Biochemist: An aspartate lies among tryptophans, tyrosines and methionines at this site on a bacterial DUF1579 domain-containing protein.

The target is: METTQKQPESTPHSEPQREHQWLQKLVGEWSYETEVTMGADQPPEKSTGTETVRSLSGLWILAEGQGEMPGCGLATTLMTIGYDPQQQKYVGTWVGSMMTYLWRYEGELDAGETTLTLYSDGPAMTGDGKLAKYKDAIEFKNDNHRVMISHVLGDDGQWQHFMTANYRRKQ

The starting minibinder is: SEEKELFEKFIANNYSILDRKGLLNSPDKSLLKFIDRLIDIFEKTGKAEDVQPGVAFFVFFYY

Predicted complex (target, then binder):
């Protein structure tokens, strides 16, 4: 009778799938060095910090960062990343003690399963309240070394690199 | 130039942000020095592409 049409969907919400399992590569203790290019003949701006990444039930990772930031002393950040099977997308957020804007990510893992690219909308470089497109690519060089490379989409339709952060697993 | 005018408007908008954060008169001048460095680079080269990474970094972290 009509009761059969209401059978619950078989949803693996309690069982991590391949995409959730991939995120667990991020779990651990990391140190990082960030570089921002300041022109062709100028030394880059550099900063350092640490990041502790924990698993939430094998479904999410929680990355808590800490580092010195200009004007803020010691800044703290929190990045969350998961995978939504219904959207077939990685999803996440990023917030920090020096900002009030909530960065929201949607992303995809490449076919080689080494690079997760997170897309977001954020404040435009014009400073006038408009939004621009950003991408943050997390690439594993090996299990103990990952690089985050950040770009903003310019008005010319070209992705413009602005930051590289090298993360190395603490030994 | 058109690039100079756009950069000057960006700087003005971001000084407003710094004022609201209480940083214009802070004894910690490191963020102001960062912004001054961007201004100096642009005045030397006249090229927006030389300062765009620093501008993006500021927007990415401080809004």
């Amino acid at each position: 009778m009509e009761t059969t049409q209401k059978q619950p969907e078989s949803t693996p919400h309690s069982e991590p799938q391949r995409e959730h399992q991939w995120l667990q590569k991020l779990v651990g203790e990391w140190s990082y060095e960030t570089e921002v290019t300041m022109g062709a003949d100028q030394p880059p701006e550099k900063s350092t910090g640490t990041e502790t990444v924990r698993s939430l039930s094998g479904l999410w990772i929680l990355a808590e960062g800490q580092g010195e930031m200009p004007g803020c002393g010691l800044a703290t950040t929190l990045m969350t990343i998961g995978y939504d099977p219904q959207q077939q997308k990685y999803v996440g957020t990023w917030v920090g003690s020096m900002m009030t804007y909530l960065w929201r990510y949607e992303g995809e893992l490449d076919a080689g399963e080494t690079t997760l690219t997170l897309y977001s909308d954020g404040p435009a470089m014009t400073g006038d309240g408009k939004l621009a497109k950003y991408k943050d690519a997390i690439e594993f060089k090996n299990d103990n070394h990952r690089v985050m490379i950040s770009h903003v989409l310019g008005d010319d339709g070209q992705w413009q690199h602005f930051m590289t952060a090298n993360y190395r697993r603490k030994q | 130039s058109e690039e100079k005018e756009l950069f000057e408007k960006f700087i003005a908008n971001n000084y407003s942000i710094l004022d609201r954060k209480g940083l214009l008169n802070s004894p910690d001048k490191s963020l102001l020095k960062f912004i001054d460095r961007l201004i100096d680079i642009f005045e030397k080269t006249g090229k927006a592409e030389d300062v765009q990474p620093g501008v993006a970094f500021f927007v990415f972290f401080y809004y």

Structural biologist: The binder's third helix lies against that patch, with the other two helices touching its margins. These structures and binding effects are computed rather than measured, and may be mistaken.

Biochemist: Call the best binder so far the parent. What do the edits p.Ser30Leu and p.Tyr63Val do to it?

Structural biologist: Computed binding goes down. Leu30 touches target Gly71 and Cys72 but lacks serine's hydrogen bond to the Gly71 backbone. Val63 keeps target Pro123 while losing backbone hydrogen bonds to Thr100 and Tyr101. Either loss could matter.

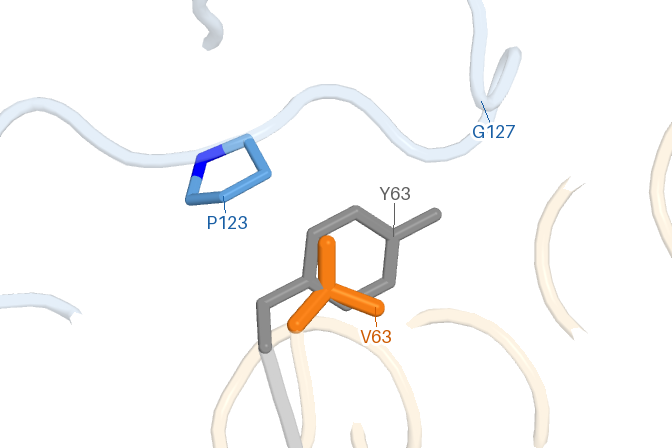
The p.Tyr63Val edit near target Pro123 and Gly127, with the old side chain gray, the new orange and target residues blue. Dashes in these pictures mark polar contacts in a single prediction; the discussion ignores those that don't recur across predictions.

Biochemist: What about p.Ser30Arg, p.Val59Met and p.Phe60Lys?

Structural biologist: Predicted affinity is much higher, and this variant becomes the parent. Phe60 lay against target Asp136; Lys60 forms a salt bridge with it while still touching Trp94, Trp103 and Phe162. Lysine's hydrocarbon stem and charged tip plausibly suit an acid surrounded by rings. Arg30 trades its bond to target Gly71 for a salt bridge with Glu68, and Met59 reaches beyond target Pro123 to Ala124 and Met125. No edit can take the credit alone.

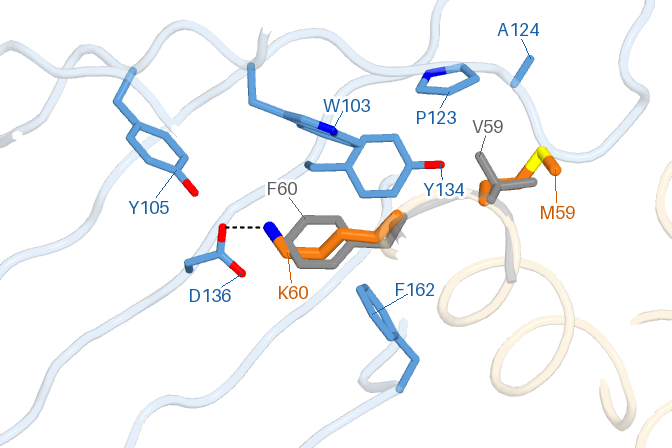
The p.Phe60Lys and p.Val59Met edits with target Trp103, Pro123 and Asp136.

Biochemist: And p.Asp28His, p.Phe34Arg and p.Phe61Val?

Structural biologist: Computed binding drops sharply. In the parent, Asp28 bonds to the target's Gly71 backbone, Phe34 rests on target Met38 and Glu45, and Phe61 meets target Met69, Trp94 and Met163. The variant cannot be placed reliably, so its contacts are unknown.

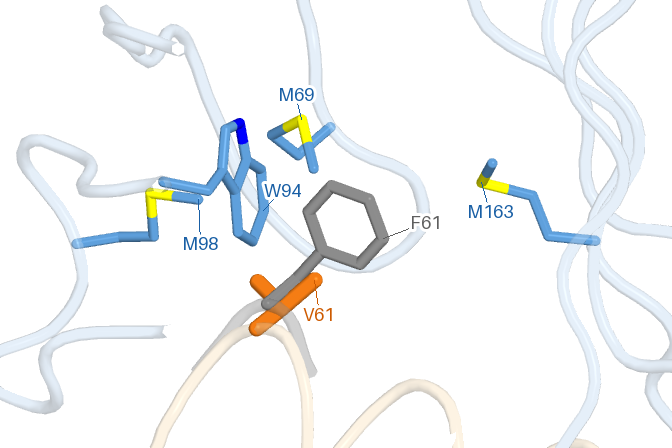
The p.Phe61Val edit with target Met69, Trp94 and Met163.

Biochemist: How do p.Arg37Lys and p.Phe61Met fare?

Structural biologist: Predicted affinity is about the same, so the parent stays. Lys37 preserves the salt bridge to target Glu45, though not the bond to the Pro43 backbone. Met61 keeps target Met69 and Trp94, exchanging Met163 for Met98. Both edits seem to conserve enough of the original chemistry.

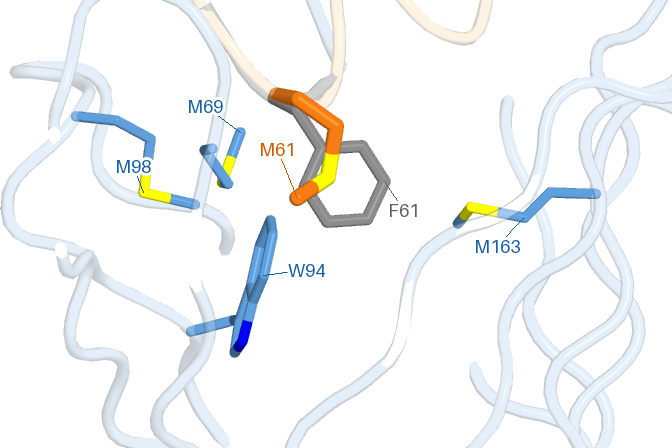
The p.Phe61Met edit beside target Met69, Trp94 and Met98.

Biochemist: What happens with p.Lys21Leu, p.Leu31Gly and p.Met59Val?

Structural biologist: Predicted affinity is far lower, and no dependable bound structure emerges. Leucine cannot reproduce Lys21's side-chain bond to the target's Met98 backbone. Glycine removes the side chain that met target Pro70 and may loosen the second helix, while valine has less reach than Met59. These are only possible causes.

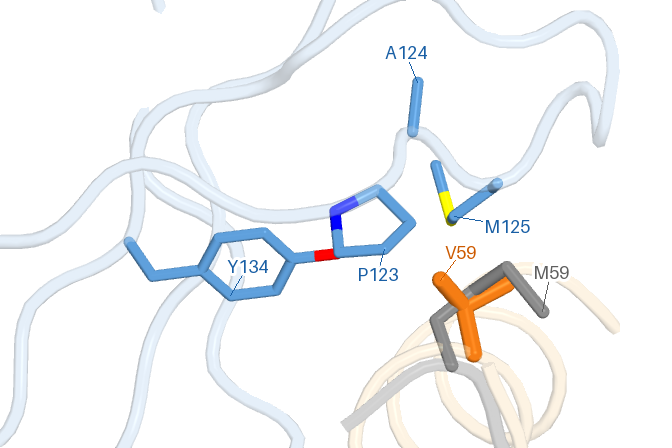
The p.Met59Val edit near target Pro123, Ala124 and Met125.

Biochemist: Take p.Asp28Asn with p.Tyr62Lys.

Structural biologist: Computed binding falls steeply. Asn28 removes a negative charge near target Glu68, but loses the bond to Gly71. Lys62 still bonds to the target's Pro70 backbone, yet gives up tyrosine's contact with Met69. Those losses may outweigh any relief from repulsion.

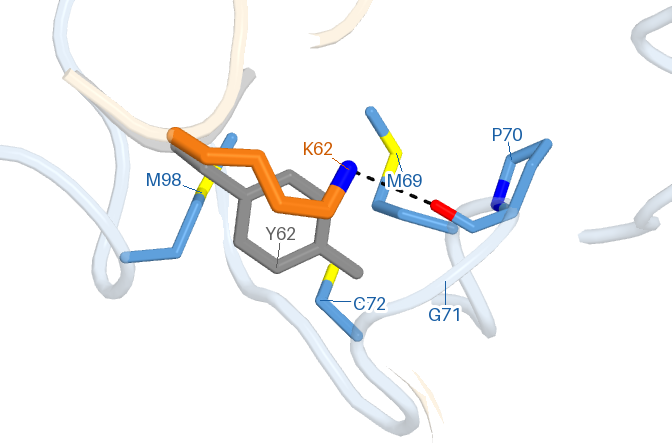
The p.Tyr62Lys edit with target Met69, Pro70 and Cys72.

Biochemist: What of p.Glu49Thr, p.Phe61Arg and p.Tyr63Met?

Structural biologist: This variant has much lower predicted affinity. Thr49 loses a hydrogen bond to target Gln160. Arg61 keeps target Trp94 but leaves Met69 and Met163, and its charge may suit that greasy patch poorly. Met63 gains backbone bonds to target Thr100 and Tyr101, without rescuing the combination.

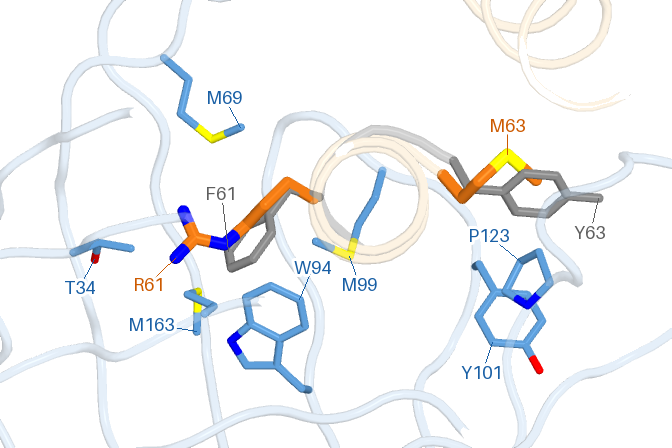
The p.Phe61Arg and p.Tyr63Met edits with target Met69, Trp94 and Tyr101.

Biochemist: And p.Pro53Gly with p.Phe61His?

Structural biologist: Computed binding goes down a long way. Pro53 sat against target Thr37, Gln160 and Phe162, whereas glycine only grazes that area. His61 retains phenylalanine's neighbors but is more polar. Binder Phe10 also loses target Met125 and Thr126, so the cause is hard to localize.

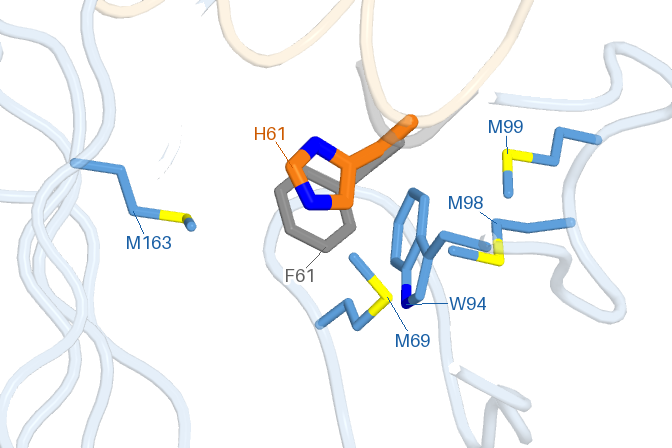
The p.Phe61His edit among target Met69, Trp94, Met98 and Met163.

Biochemist: What follows from p.Asn13Glu and p.Arg30Leu?

Structural biologist: A large drop in computed binding. Glu13 loses asparagine's bond to the target's Met125 backbone and merely brushes Gly127 and Asp128. Leu30 touches target Gly71 and Cys72 but cannot pair with Glu68. Both margins lose a polar interaction, which may explain it.

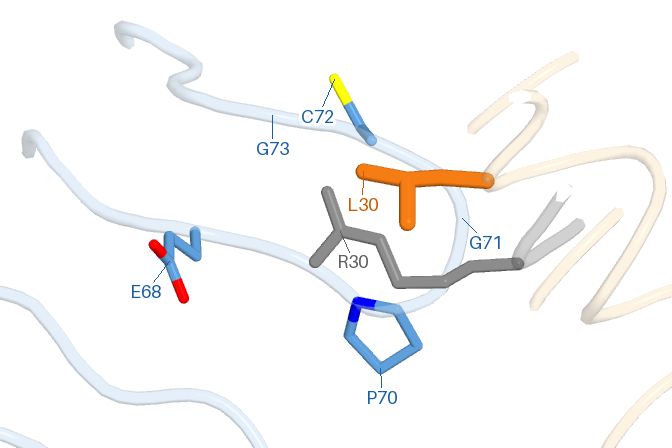
The p.Arg30Leu edit near target Glu68, Gly71 and Cys72.

Biochemist: How about p.Gln52Met and p.Phe61Met?

Structural biologist: Computed binding holds roughly level, and neither edit is kept. Met52 stays on target Met125 and replaces a hydrogen bond to Gln160 with simple contact. Met61 again meets target Met69, Trp94 and Met98, apparently an adequate substitute for the ring.

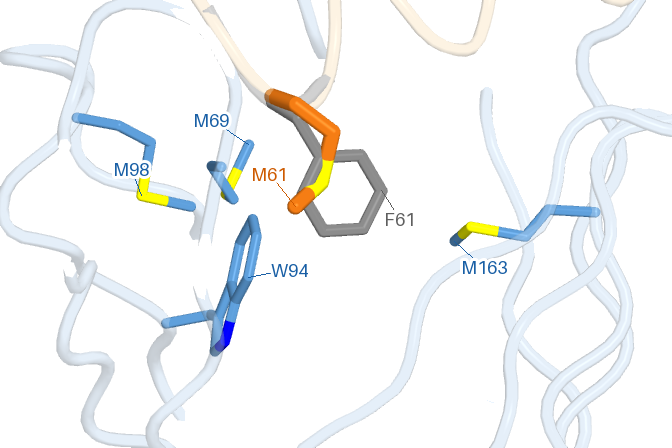
The p.Phe61Met edit with target Met69, Trp94 and Met98.

Biochemist: Consider p.Leu23Lys, p.Glu49Lys and p.Tyr63Gln.

Structural biologist: Predicted affinity is much lower. Lys23 lets go of target Gly71, and Lys49 scarcely reaches Gln160, glutamate's former partner on the target. Gln63 swaps packing against target Tyr101 for backbone bonds to it and Thr100. Binder Phe10 and Asn13 lose contacts too, suggesting a wider shift.

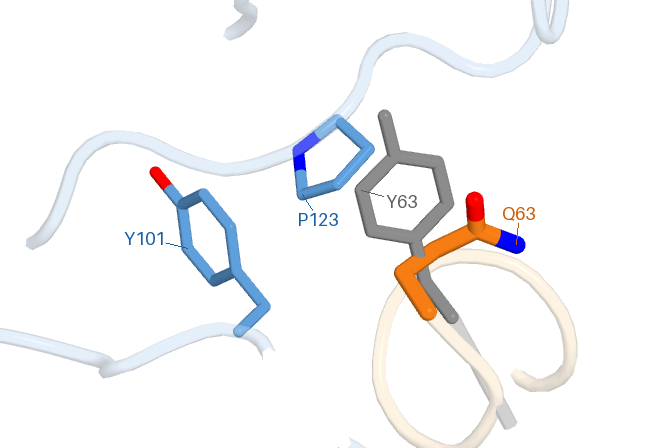
The p.Tyr63Gln edit beside target Tyr101 and Pro123.

Biochemist: What do p.Asn13His and p.Phe61Asn give?

Structural biologist: Little change in predicted affinity, so the parent stands. His13 bonds to the target backbone at Ala124 and Gly127 as well as Met125. Asn61 touches target Met69 and Met98 but loses Trp94 and Met163. A gain may offset a loss, or both edits may be tolerated.

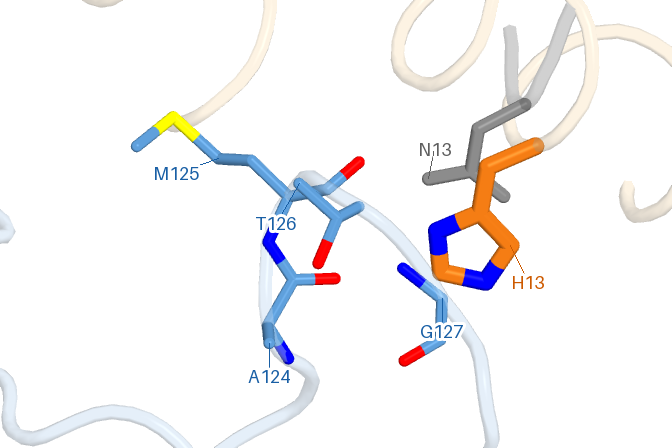
The p.Asn13His edit with target Ala124, Met125 and Gly127.

Biochemist: And p.Lys9Gln, p.Lys21Arg and p.Phe34Ala?

Structural biologist: Computed binding goes down markedly. Gln9 hardly meets target Thr126, and Arg21 loses lysine's bond to the target's Met98 backbone. Ala34 is too short to cover target Met38 and Glu45 as the ring did. Any of these could contribute.

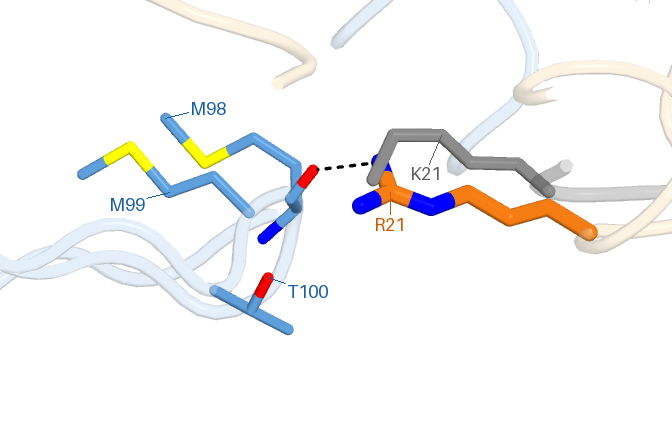
The p.Lys21Arg edit near target Met98, Met99 and Thr100.

Biochemist: What about p.Asn14Leu with p.Gln52Met?

Structural biologist: Computed binding goes up, making this variant the parent. Neither residue at binder position 14 has a lasting target contact. Met52 keeps target Met125 and loses the bond to Gln160, while binder Ile41 picks up target Gln42. The contacts don't readily explain the gain; leucine might stabilize the first helix.

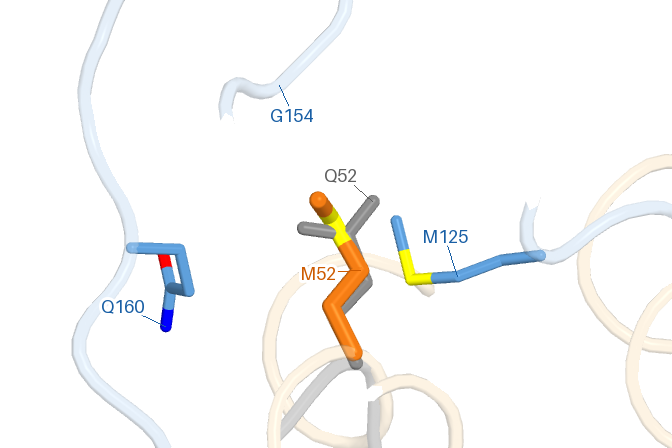
The p.Gln52Met edit with target Met125, Gly154 and Gln160.

Biochemist: How do p.Arg37Asn, p.Pro53Gly and p.Lys60Arg compare?

Structural biologist: Predicted affinity is essentially unchanged, and the parent stays. Asn37 loses the salt bridge to target Glu45, and Gly53 loses proline's packing. Arg60 keeps the aromatic neighbors but bonds to target Tyr105 instead of pairing with Asp136. A new backbone bond between binder Gly54 and target Thr37 may help compensate.

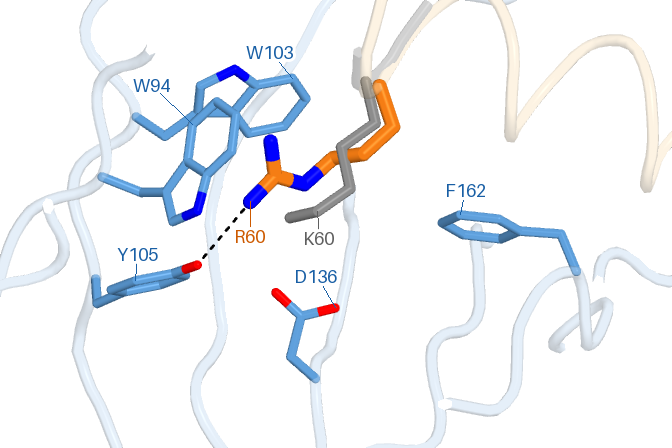
The p.Lys60Arg edit among target Trp94, Trp103, Tyr105 and Asp136.

Biochemist: Take p.Lys9Gln, p.Arg30Tyr and p.Phe34His.

Structural biologist: Predicted affinity is lower. Gln9 still touches target Thr126. Tyr30 and His34 both hydrogen-bond to target Glu45, but the salt bridge to Glu68 disappears, as does binder Asp28's bond to target Gly71. The new bonds seem an insufficient exchange.

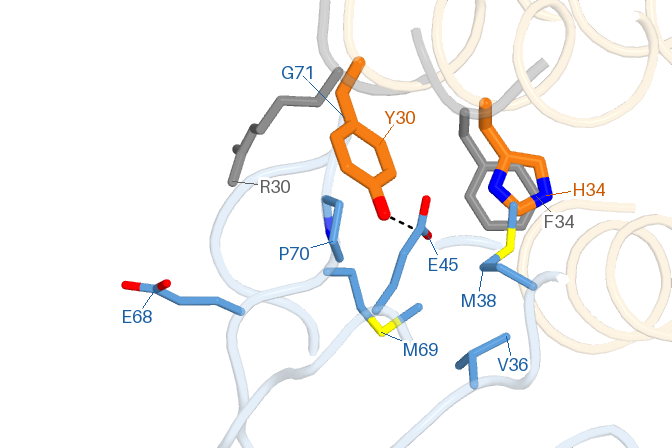
The p.Arg30Tyr and p.Phe34His edits with target Met38, Glu45 and Glu68.

Biochemist: And p.Met52Gln with p.Met59Val?

Structural biologist: Computed binding barely moves, so the parent is retained. Gln52 regains its bond to target Gln160, and Val59 keeps target Pro123 but loses Met125. Undoing both methionines at little cost hints that their companion edits drove the earlier gains, though these two changes could cancel.

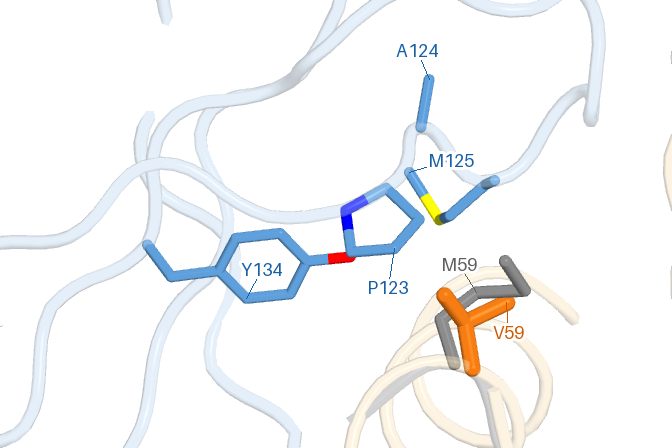
The p.Met59Val edit beside target Pro123 and Met125.

Biochemist: Which design is best overall?

Structural biologist: The one carrying p.Asn14Leu, p.Ser30Arg, p.Gln52Met, p.Val59Met and p.Phe60Lys, with far higher predicted affinity than the start.

Its sequence is: SEEKELFEKFIANLYSILDRKGLLNSPDKRLLKFIDRLIDIFEKTGKAEDVMPGVAFFMKFYY

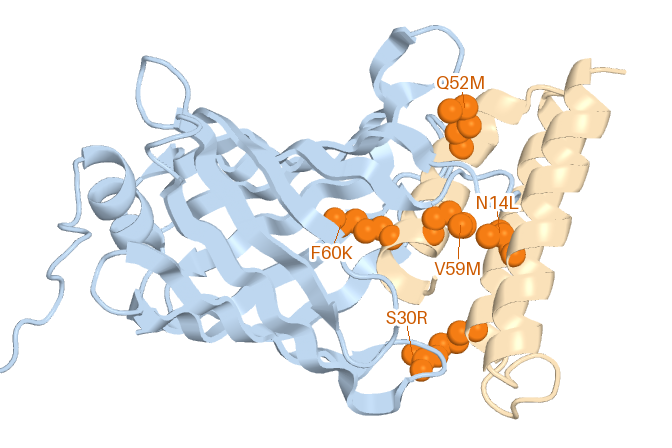
The final complex, with the target pale blue, the binder pale orange and side chains that differ from the start as orange spheres.

Biochemist: So what does this target want from a binder?

Structural biologist: The predictions favor nonpolar packing with long, positive side chains near the target's acids. Binder position 60 suits lysine among the target's tryptophans and Asp136, with arginine tolerated in one combination. Position 30 suits arginine facing target Glu68; variants with leucine or tyrosine there fare worse.

They also favor keeping binder Phe34 against target Met38, Tyr62 against target Met69, and Tyr63 against target Tyr101 and Pro123. The target's loop backbones offer hydrogen bonds to binder Lys21, Asp28 and asparagine or histidine at 13. Leucine at 14 is worth retaining, while 37, 52, 53 and 59 allow some latitude. Position 61 accepts phenylalanine or methionine, and asparagine alongside His13.

Avoid combinations that strip down Leu31 or Phe34, put glutamate at 13, or place valine, histidine or arginine at 61. Because every variant combines edits, each of these preferences remains an inference.